Engineer: The target is a bacterial restriction endonuclease subunit S, with this sequence: MNKMKKVPEIRFKEFAEDWENTDASIIFKTYFDKNHPDLPVLSASQEYGMIIREDVGFKVQHNKENEAGYKRVLPGQFVIHLRSFQGGFAHSDVEGITSPAYTIIEFRDKSQQDDIFWKYVLTSKEFIKRLETVTYGIRDGRSISFEDFSELGFNVPDIKEQRKIGKTLTVIDTLIRKLEQKLEKLRNIKQSLLNLMFVSVNRGGTLH

The starting design is a 76-residue minibinder: MSEEVSPKEFREFLARLPEEVEELLDKFEEYLFEGAKELLKKFRDALLAFLSGEGTPEEVMEAYREIVEEVERREQ

The two are predicted to dock like this:
Amino acid sequence: MNKMKKVPEIRFKEFAEDWENTDASIIFKTYFDKNHPDLPVLSASQEYGMIIREDVGFKVQHNKENEAGYKRVLPGQFVIHLRSFQGGFAHSDVEGITSPAYTIIEFRDKSQQDDIFWKYVLTSKEFIKRLETVTYGIRDGRSISFEDFSELGFNVPDIKEQRKIGKTLTVIDTLIRKLEQKLEKLRNIKQSLLNLMFVSVNRGGTLH
Amino acid sequence: MSEEVSPKEFREFLARLPEEVEELLDKFEEYLFEGAKELLKKFRDALLAFLSGEGTPEEVMEAYREIVEEVERREQ
């Protein structure tokens, strides 16, 4: 089969628009801000990213001096936390403060990066596997360093494509959740019907 | 079989993907079988592997093709 070759200027233009493997250091930088003890304390959740800690309000209010040293997190930022080897980096869509032991990162150019797209990439199984490879031998439970992360490469589309991919991933994950819920409901209905059939068989000898 | 995917082909695929995925997955939801979840996860994981620098556009499009083929088989 003969492949139709594109003319050189068309191929060159398409290559210039190609997805390029781009180091994280070009996309992200660290963010540091403290002395915001009145902001809510955030915890890192594997499923939801950074969430407001609901069950320790008494403790949070009592520890305002310690919380002055906590790091501010802004919406759209990501947090490298102690469990990042297990769940990746935590996206935040809320403002708050978190452990000074964590590393807060943000986009160098917010106009060129979509935080929902990156939420999916930075929590993916494939990304987590790469973190393990880069940090092989680290066992102390501390956060992954920005320097280790910063050397990783990513195939990064432009902002418009990032938004479309982020939407697609959201639709896929929503549908997976719906299917799981429907399957669980059907399993529960099946079990209930089997239980009722078993009870009905056992009662078939009822004398009235 | 060179299954090489040009950057333009992949970009056009991604541009259509939100609408095509919604239509295709509505059919998956209609069929409601355990394998549907695994096909969706396989496609999601292939896409994320490519984005994280570990995969290829060819792998993404192959995983998507598996979804399309399964839906087509079940419509017969």

How does it sit?

Analyst: Every structure and binding effect here is inferred by computation, and none is measured. The binder lays its second and third helices along a long target helix, meeting Thr168, Leu169, Val171, Ile172, Leu175 and Ile176 there. The end of its third helix reaches target Trp19, Phe117, Val121 and Asn155.

Engineer: What comes of changing binder Glu54 to Phe and Tyr64 to Leu?

Analyst: Glu54, in a loop, forms a salt bridge with target Arg130, while Tyr64 in the fourth helix has no steady target contact. The calculation disfavors the pair and finds no reliable pose. Losing the bridge or disturbing the binder's own packing could be responsible.

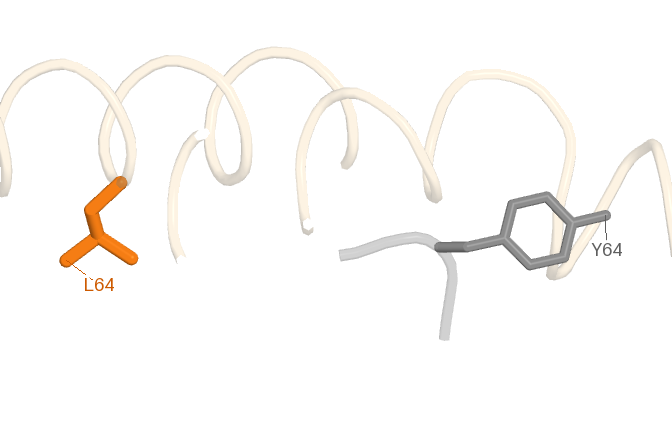
Tyr64 to Leu is overlaid on the earlier pose, old side chain gray and new orange, with no target residue close enough to appear in blue. The close-ups each come from a single predicted structure, whose polar contacts are dashed; some don't hold up in repeat predictions, and the text doesn't count them.

Engineer: What about Glu29 to Met?

Analyst: Glu29, in the second helix, only grazes target Lys178 and Lys182. This variant is disfavored by the calculation, so the start remains the working design. Its placement is uncertain, but a negative charge may suit those lysines better than neutral methionine.

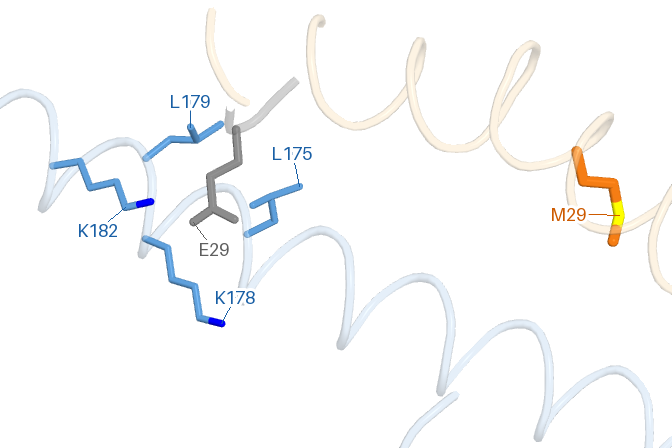
Glu29 to Met is overlaid on the earlier pose beside target Leu175, Lys178, Leu179 and Lys182.

Engineer: And Lys37 to Val?

Analyst: Lys37, in the third helix, rests against target Ile176 and Glu180. The replacement is expected to enhance affinity greatly, and this becomes the working design. Val37 meets target Leu179 and Glu180, and binder Phe28 now settles against target Leu175. A compact nonpolar side chain probably fits beside Leu179 better than a long charged one.

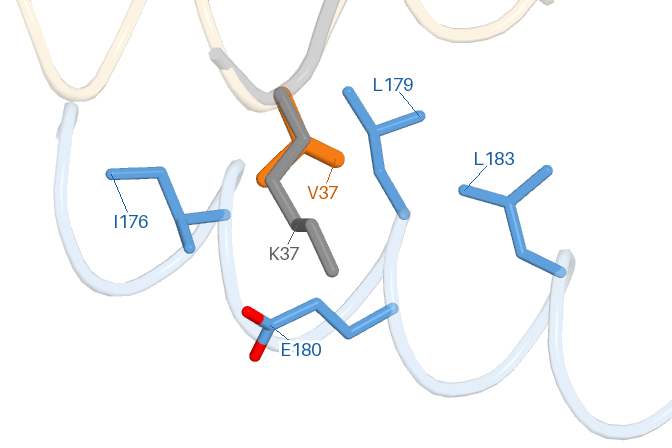
Lys37 to Val is shown with target Ile176, Leu179, Glu180 and Leu183.

Engineer: With Val37 in place, how does Glu29 to Met fare?

Analyst: Glu29 now forms a salt bridge with target Lys178 and a backbone hydrogen bond with target Lys182. The calculation strongly disfavors the replacement, and no dependable pose emerges. Methionine cannot pair with a charge, which may cost more now that the glutamate is engaged.

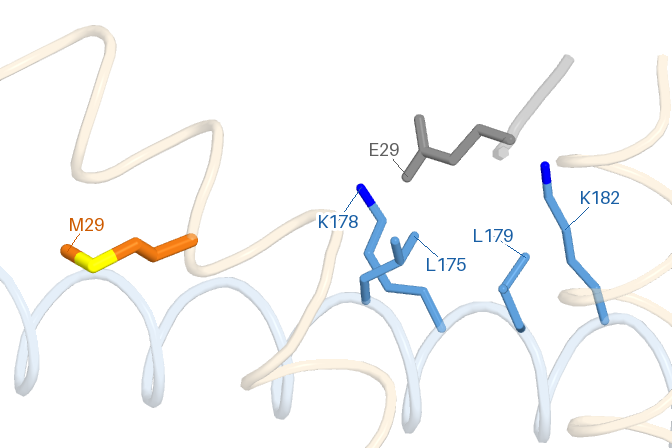
Glu29 to Met is overlaid on the Val37 design's pose near target Leu175, Lys178, Leu179 and Lys182.

Engineer: Suppose the replacements are Leu40 to Arg and Leu47 to Tyr.

Analyst: Both lie in the third helix, Leu40 against target Leu175 and Ile176, and Leu47 against target Leu169. Together they are expected to reduce affinity sharply. The variant cannot be placed with confidence. A charge and a bulky polar ring plausibly fit this nonpolar surface poorly, though their effects cannot be separated.

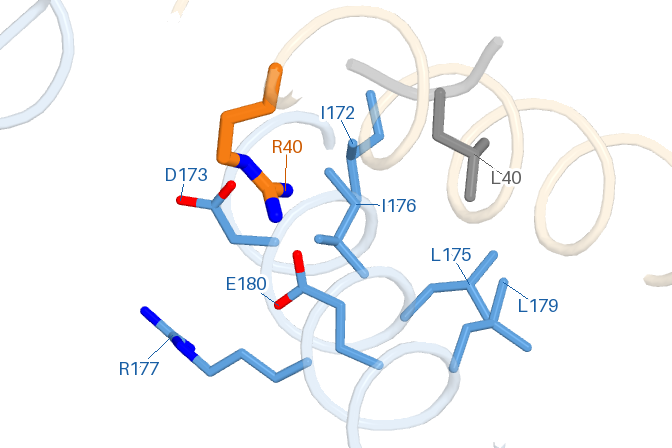
Leu40 to Arg is overlaid on the earlier pose among target Ile172, Leu175, Ile176 and Leu179.

Engineer: What does Phe28 to Ala do?

Analyst: Phe28, in the second helix, lies against target Leu175 and Leu179. Predicted affinity is about unchanged, and the working design keeps Phe28. Alanine makes no steady contact, and binder Leu14 loses its packing with target Ile165. The ring appears dispensable even though it touches the target.

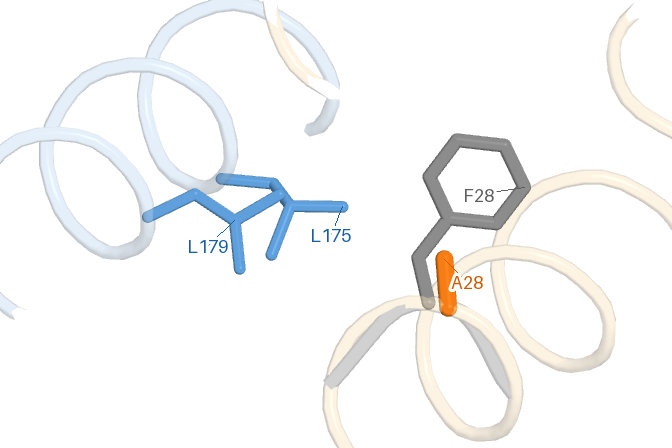
Phe28 to Ala is shown with target Leu175 and Leu179.

Engineer: And Lys41 to Gln?

Analyst: Lys41, in the third helix, contacts target Ile176 and forms a salt bridge with target Glu180. The calculation has no real preference, so Lys41 stays. Glutamine only brushes those residues, while binder Glu29 gains contact with target Leu175 and binder Val21 leaves target Val171. The bridge may be worth little, as is common when water competes for the charges.

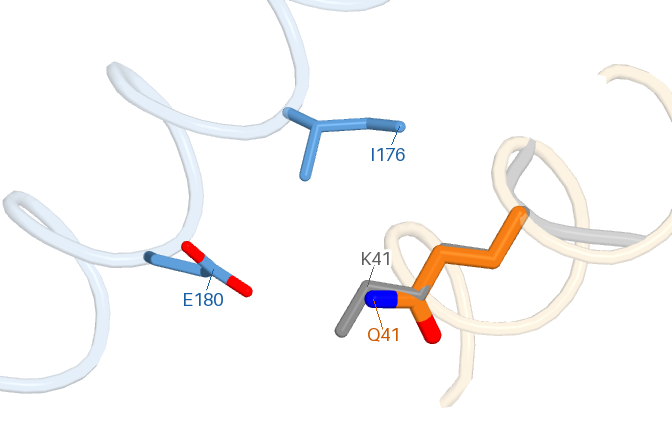
Lys41 to Gln appears beside target Ile176 and Glu180.

Engineer: How about Glu34 to Asp with Val37 to Lys?

Analyst: Glu34, in a loop, has no steady target contact, and Val37 sits on target Leu179 and Glu180. This variant is disfavored by the calculation. Asp34 also stays clear of the target. Lys37 returns to target Ile176 and forms a salt bridge with Glu180, while binder Glu29 loses its hydrogen bond to target Lys182. Asp34 may contribute, but the result fits the earlier preference for valine.

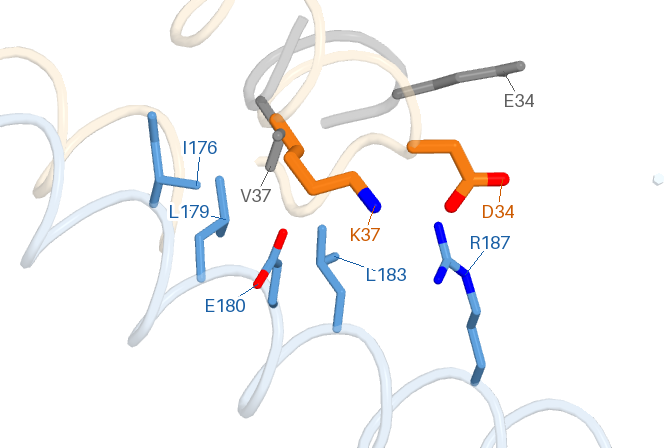
Val37 to Lys and Glu34 to Asp are shown with target Ile176, Leu179, Glu180, Leu183 and Arg187.

Engineer: What follows from Leu17 to His?

Analyst: Leu17, in the loop before the second helix, leans on target Thr168. Affinity is expected to fall steeply, and no reliable pose is found. A polar ring may be unable to reproduce leucine's packing, either against the target or within the binder.

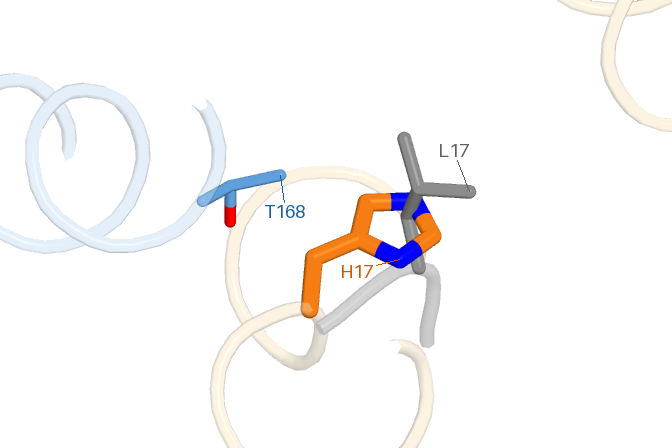
Leu17 to His appears beside target Thr168.

Engineer: And Ala36 to Ile with Phe50 to Ile?

Analyst: Both are in the third helix. Ala36 just reaches target Leu179, while Phe50 contacts target Trp19 and Asn155, with a backbone hydrogen bond to the latter. The calculation heavily disfavors the pair and leaves the pose unsettled. Crowding at position 36 or lost aromatic packing at 50 could explain it.

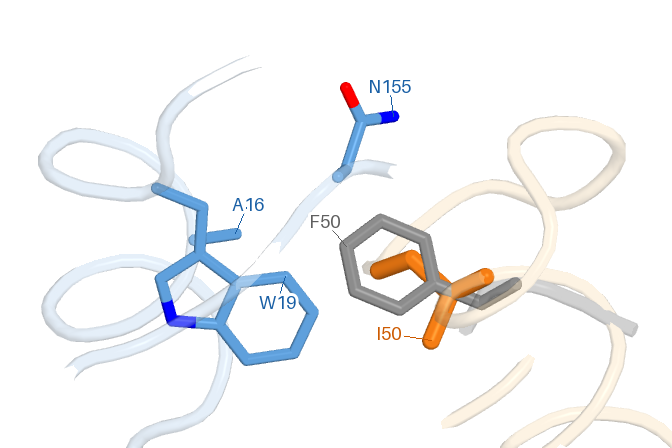
Phe50 to Ile is shown with target Ala16, Trp19 and Asn155.

Engineer: What of Ala15 to Trp and Arg44 to Phe?

Analyst: Ala15, in the first helix, grazes target Lys164, and Arg44, in the third, forms a salt bridge with target Asp173. A large reduction in affinity is expected, with no trustworthy pose. Phenylalanine offers the aspartate no charge partner and tryptophan needs much more room, so either might be the cause.

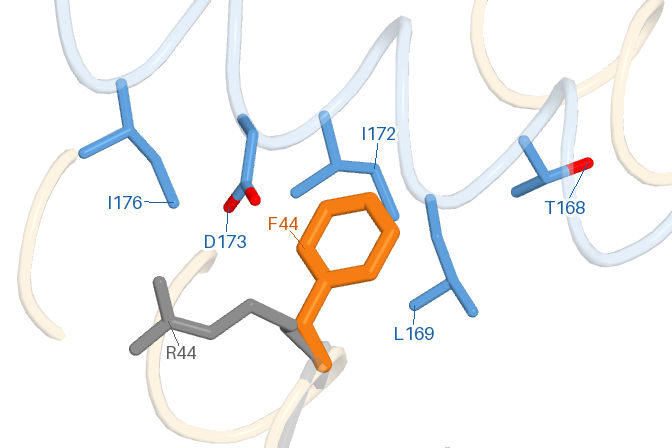
Arg44 to Phe is overlaid on the earlier pose near target Leu169, Ile172, Asp173 and Ile176.

Engineer: How do Leu14 to Gln and Glu29 to Tyr fare?

Analyst: Leu14, in the first helix, touches target Trp19 and Ile165, and Glu29 holds target Lys178 and Lys182. The variant is strongly disfavored by the calculation, and its placement is unresolved. That agrees with the earlier losses of Glu29's charge, although polar glutamine in a nonpolar spot could also matter.

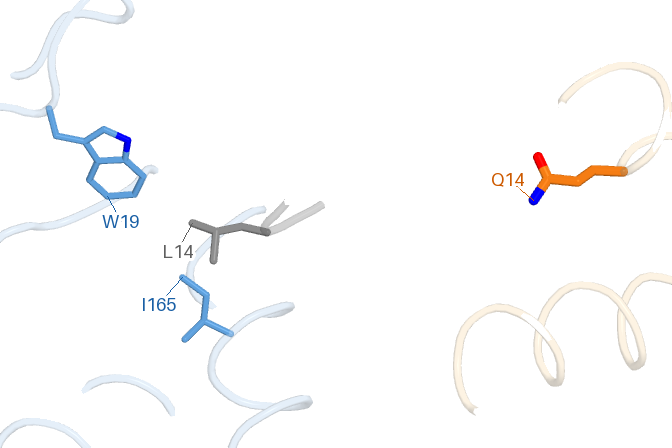
Leu14 to Gln is overlaid on the earlier pose beside target Trp19 and Ile165.

Engineer: And Pro7 to Arg with Leu14 to Ile?

Analyst: Pro7, in the first helix, brushes target Ala16, and Leu14 meets target Trp19 and Ile165. Expected affinity stays about level, and neither replacement is kept. Arg7 skims target Glu17, Ile14 retains only target Ile165, and binder Ala15 gains a backbone hydrogen bond to target Lys164. Position 14 seems to tolerate a similar nonpolar side chain.

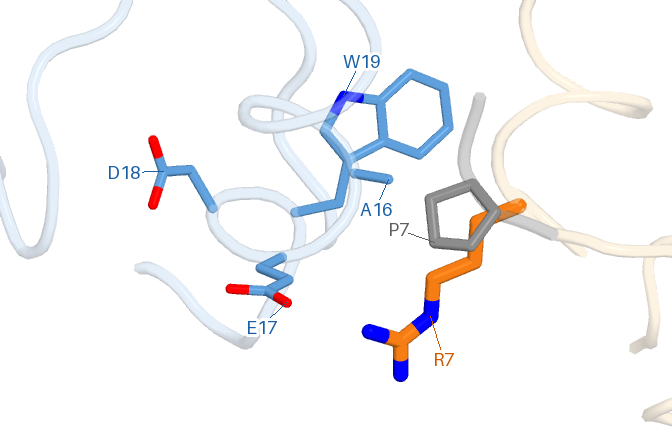
Pro7 to Arg is shown with target Ala16, Glu17, Asp18 and Trp19.

Engineer: What about Leu51 to Ser with Ser52 to Glu?

Analyst: These end the third helix. Leu51 lies against target Phe117, Val121 and Ile165, and its backbone bonds to that of target Asn155. Ser52 has a backbone hydrogen bond to target Arg130. The calculation favors this variant, which becomes the working design.

Ser51 now meets target Trp19, and Glu52 meets target Val121. Binder Phe10, Ala15 and Pro18 gain contacts with target Phe15, Lys164 and Thr168, respectively, while binder Leu14, Val21 and Phe28 lose packing with target Ile165, Val171 and Leu175. The local contacts do not explain the gain, which may come from this wider resettling.

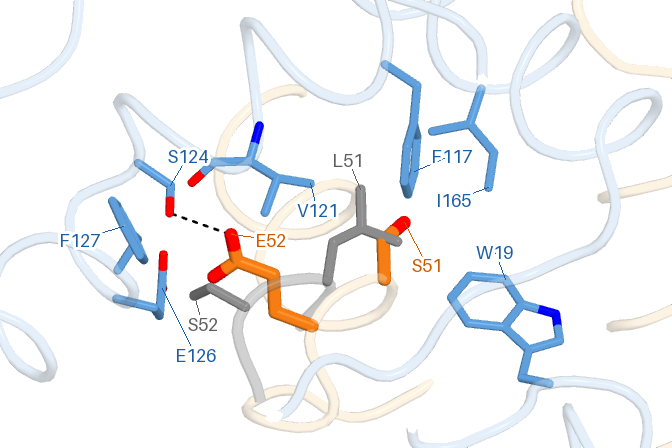
Leu51 to Ser and Ser52 to Glu appear among target Trp19, Phe117, Val121, Glu126 and Ile165.

Engineer: From there, what do Phe28 to Leu and Glu52 to Ser do?

Analyst: Phe28 now only skims target Leu175 and Leu179, and Glu52 rests on target Val121. The pair is expected to enhance affinity, and both are carried forward. Leu28 lightly touches target Leu175, and Ser52 contacts target Glu126. Binder Leu40 gains target Ile172, while Ser51 leaves target Trp19. Removing a negative charge near Glu126 may help, but neither replacement can be credited alone.

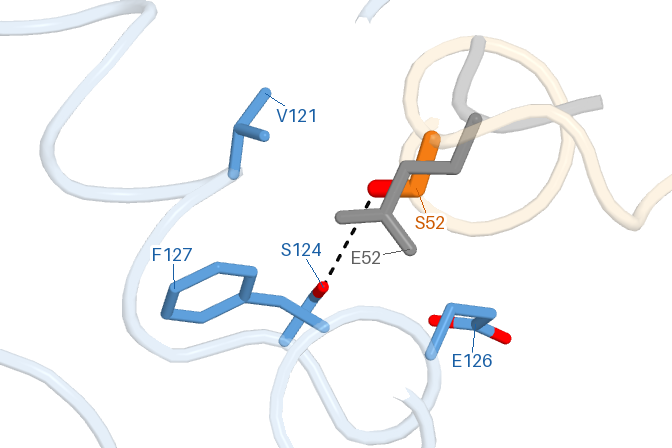
Glu52 to Ser is shown with target Val121, Ser124, Glu126 and Phe127.

Engineer: And Leu25 to Ile with Glu54 to Arg?

Analyst: Leu25, in the second helix, spans target Val171, Ile172 and Leu175, and Glu54 now lies against target Glu126. The calculation disfavors this variant by a wide margin. Ile25 loses target Ile172, and Arg54 moves to target Arg130. Binder Leu28 and Ser51 gain packing with target Leu175 and Phe117, but binder Pro18 leaves target Lys167 and Thr168, and binder Val21 also leaves Thr168. Isoleucine's branching near the backbone may unseat the helix, or the neighboring arginines may repel.

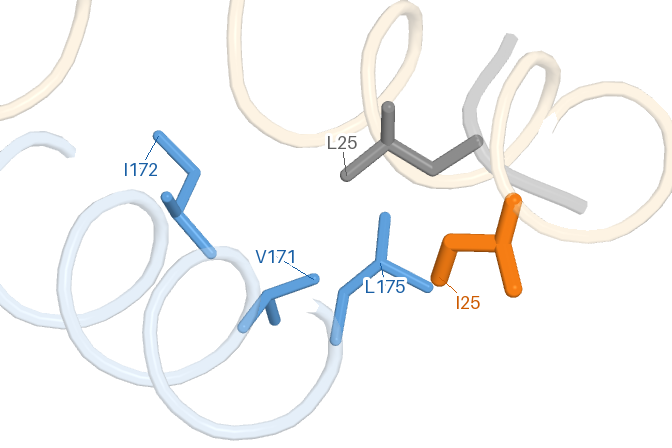
Leu25 to Ile appears beside target Val171, Ile172 and Leu175.

Engineer: What comes of Leu17 to Phe with Val37 to Glu?

Analyst: Leu17 contacts target Thr168, and Val37 contacts target Leu179 and Glu180. These replacements are expected to reduce affinity greatly. The binder adopts a different pose, with Phe17 grazing target Leu175, and Glu37 touching target Leu183 and forming a salt bridge with target Arg187. Repulsion from Glu180 or the added bulk at position 17 may drive the shift.

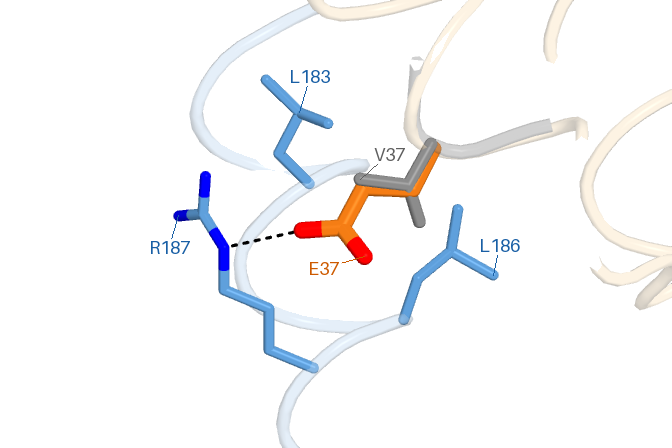
Val37 to Glu is shown with target Leu183, Leu186 and Arg187, with the old binder overlaid on the new pose.

Engineer: Which design is best overall?

Analyst: The one carrying Phe28 to Leu, Lys37 to Val and Leu51 to Ser, with position 52 back at serine. The calculation strongly favors it over the start and models its interface with confidence.

Its sequence is: MSEEVSPKEFREFLARLPEEVEELLDKLEEYLFEGAVELLKKFRDALLAFSSGEGTPEEVMEAYREIVEEVERREQ

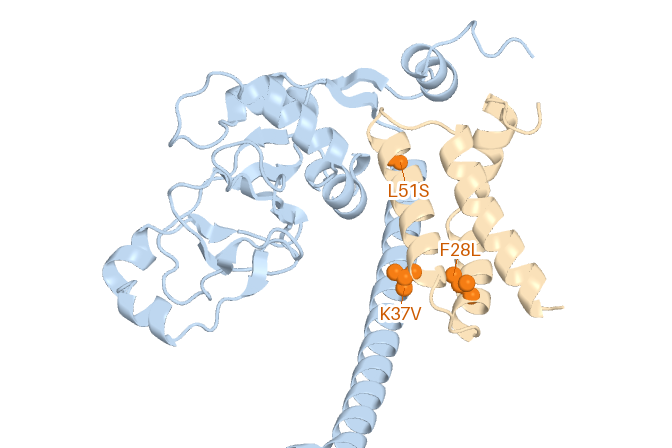
The final complex shows the target in pale blue and the binder in pale orange, with side chains that differ from the start as orange spheres.

Engineer: What does this target want from a binder?

Analyst: The predictions favor a nonpolar face along the target helix from Thr168 to Leu179, with leucines at binder positions 17, 25, 40 and 47 and a compact valine at 37. Around it they favor binder Glu29 opposite target Lys178, Arg44 opposite target Asp173, and aromatic Phe50 against target Phe12, Phe15 and Trp19. Single replacements support Leu17, Glu29 and Val37. The others, like the small serines at 51 and 52, rest on paired changes and modelled contacts.

Binder positions 7, 28 and 41 appear more tolerant. The predictions argue against removing the charge at 29, putting a charge at 37 or a ring at 17, and introducing bulky polar groups into the nonpolar face. A new salt bridge is not enough to make a variant favored.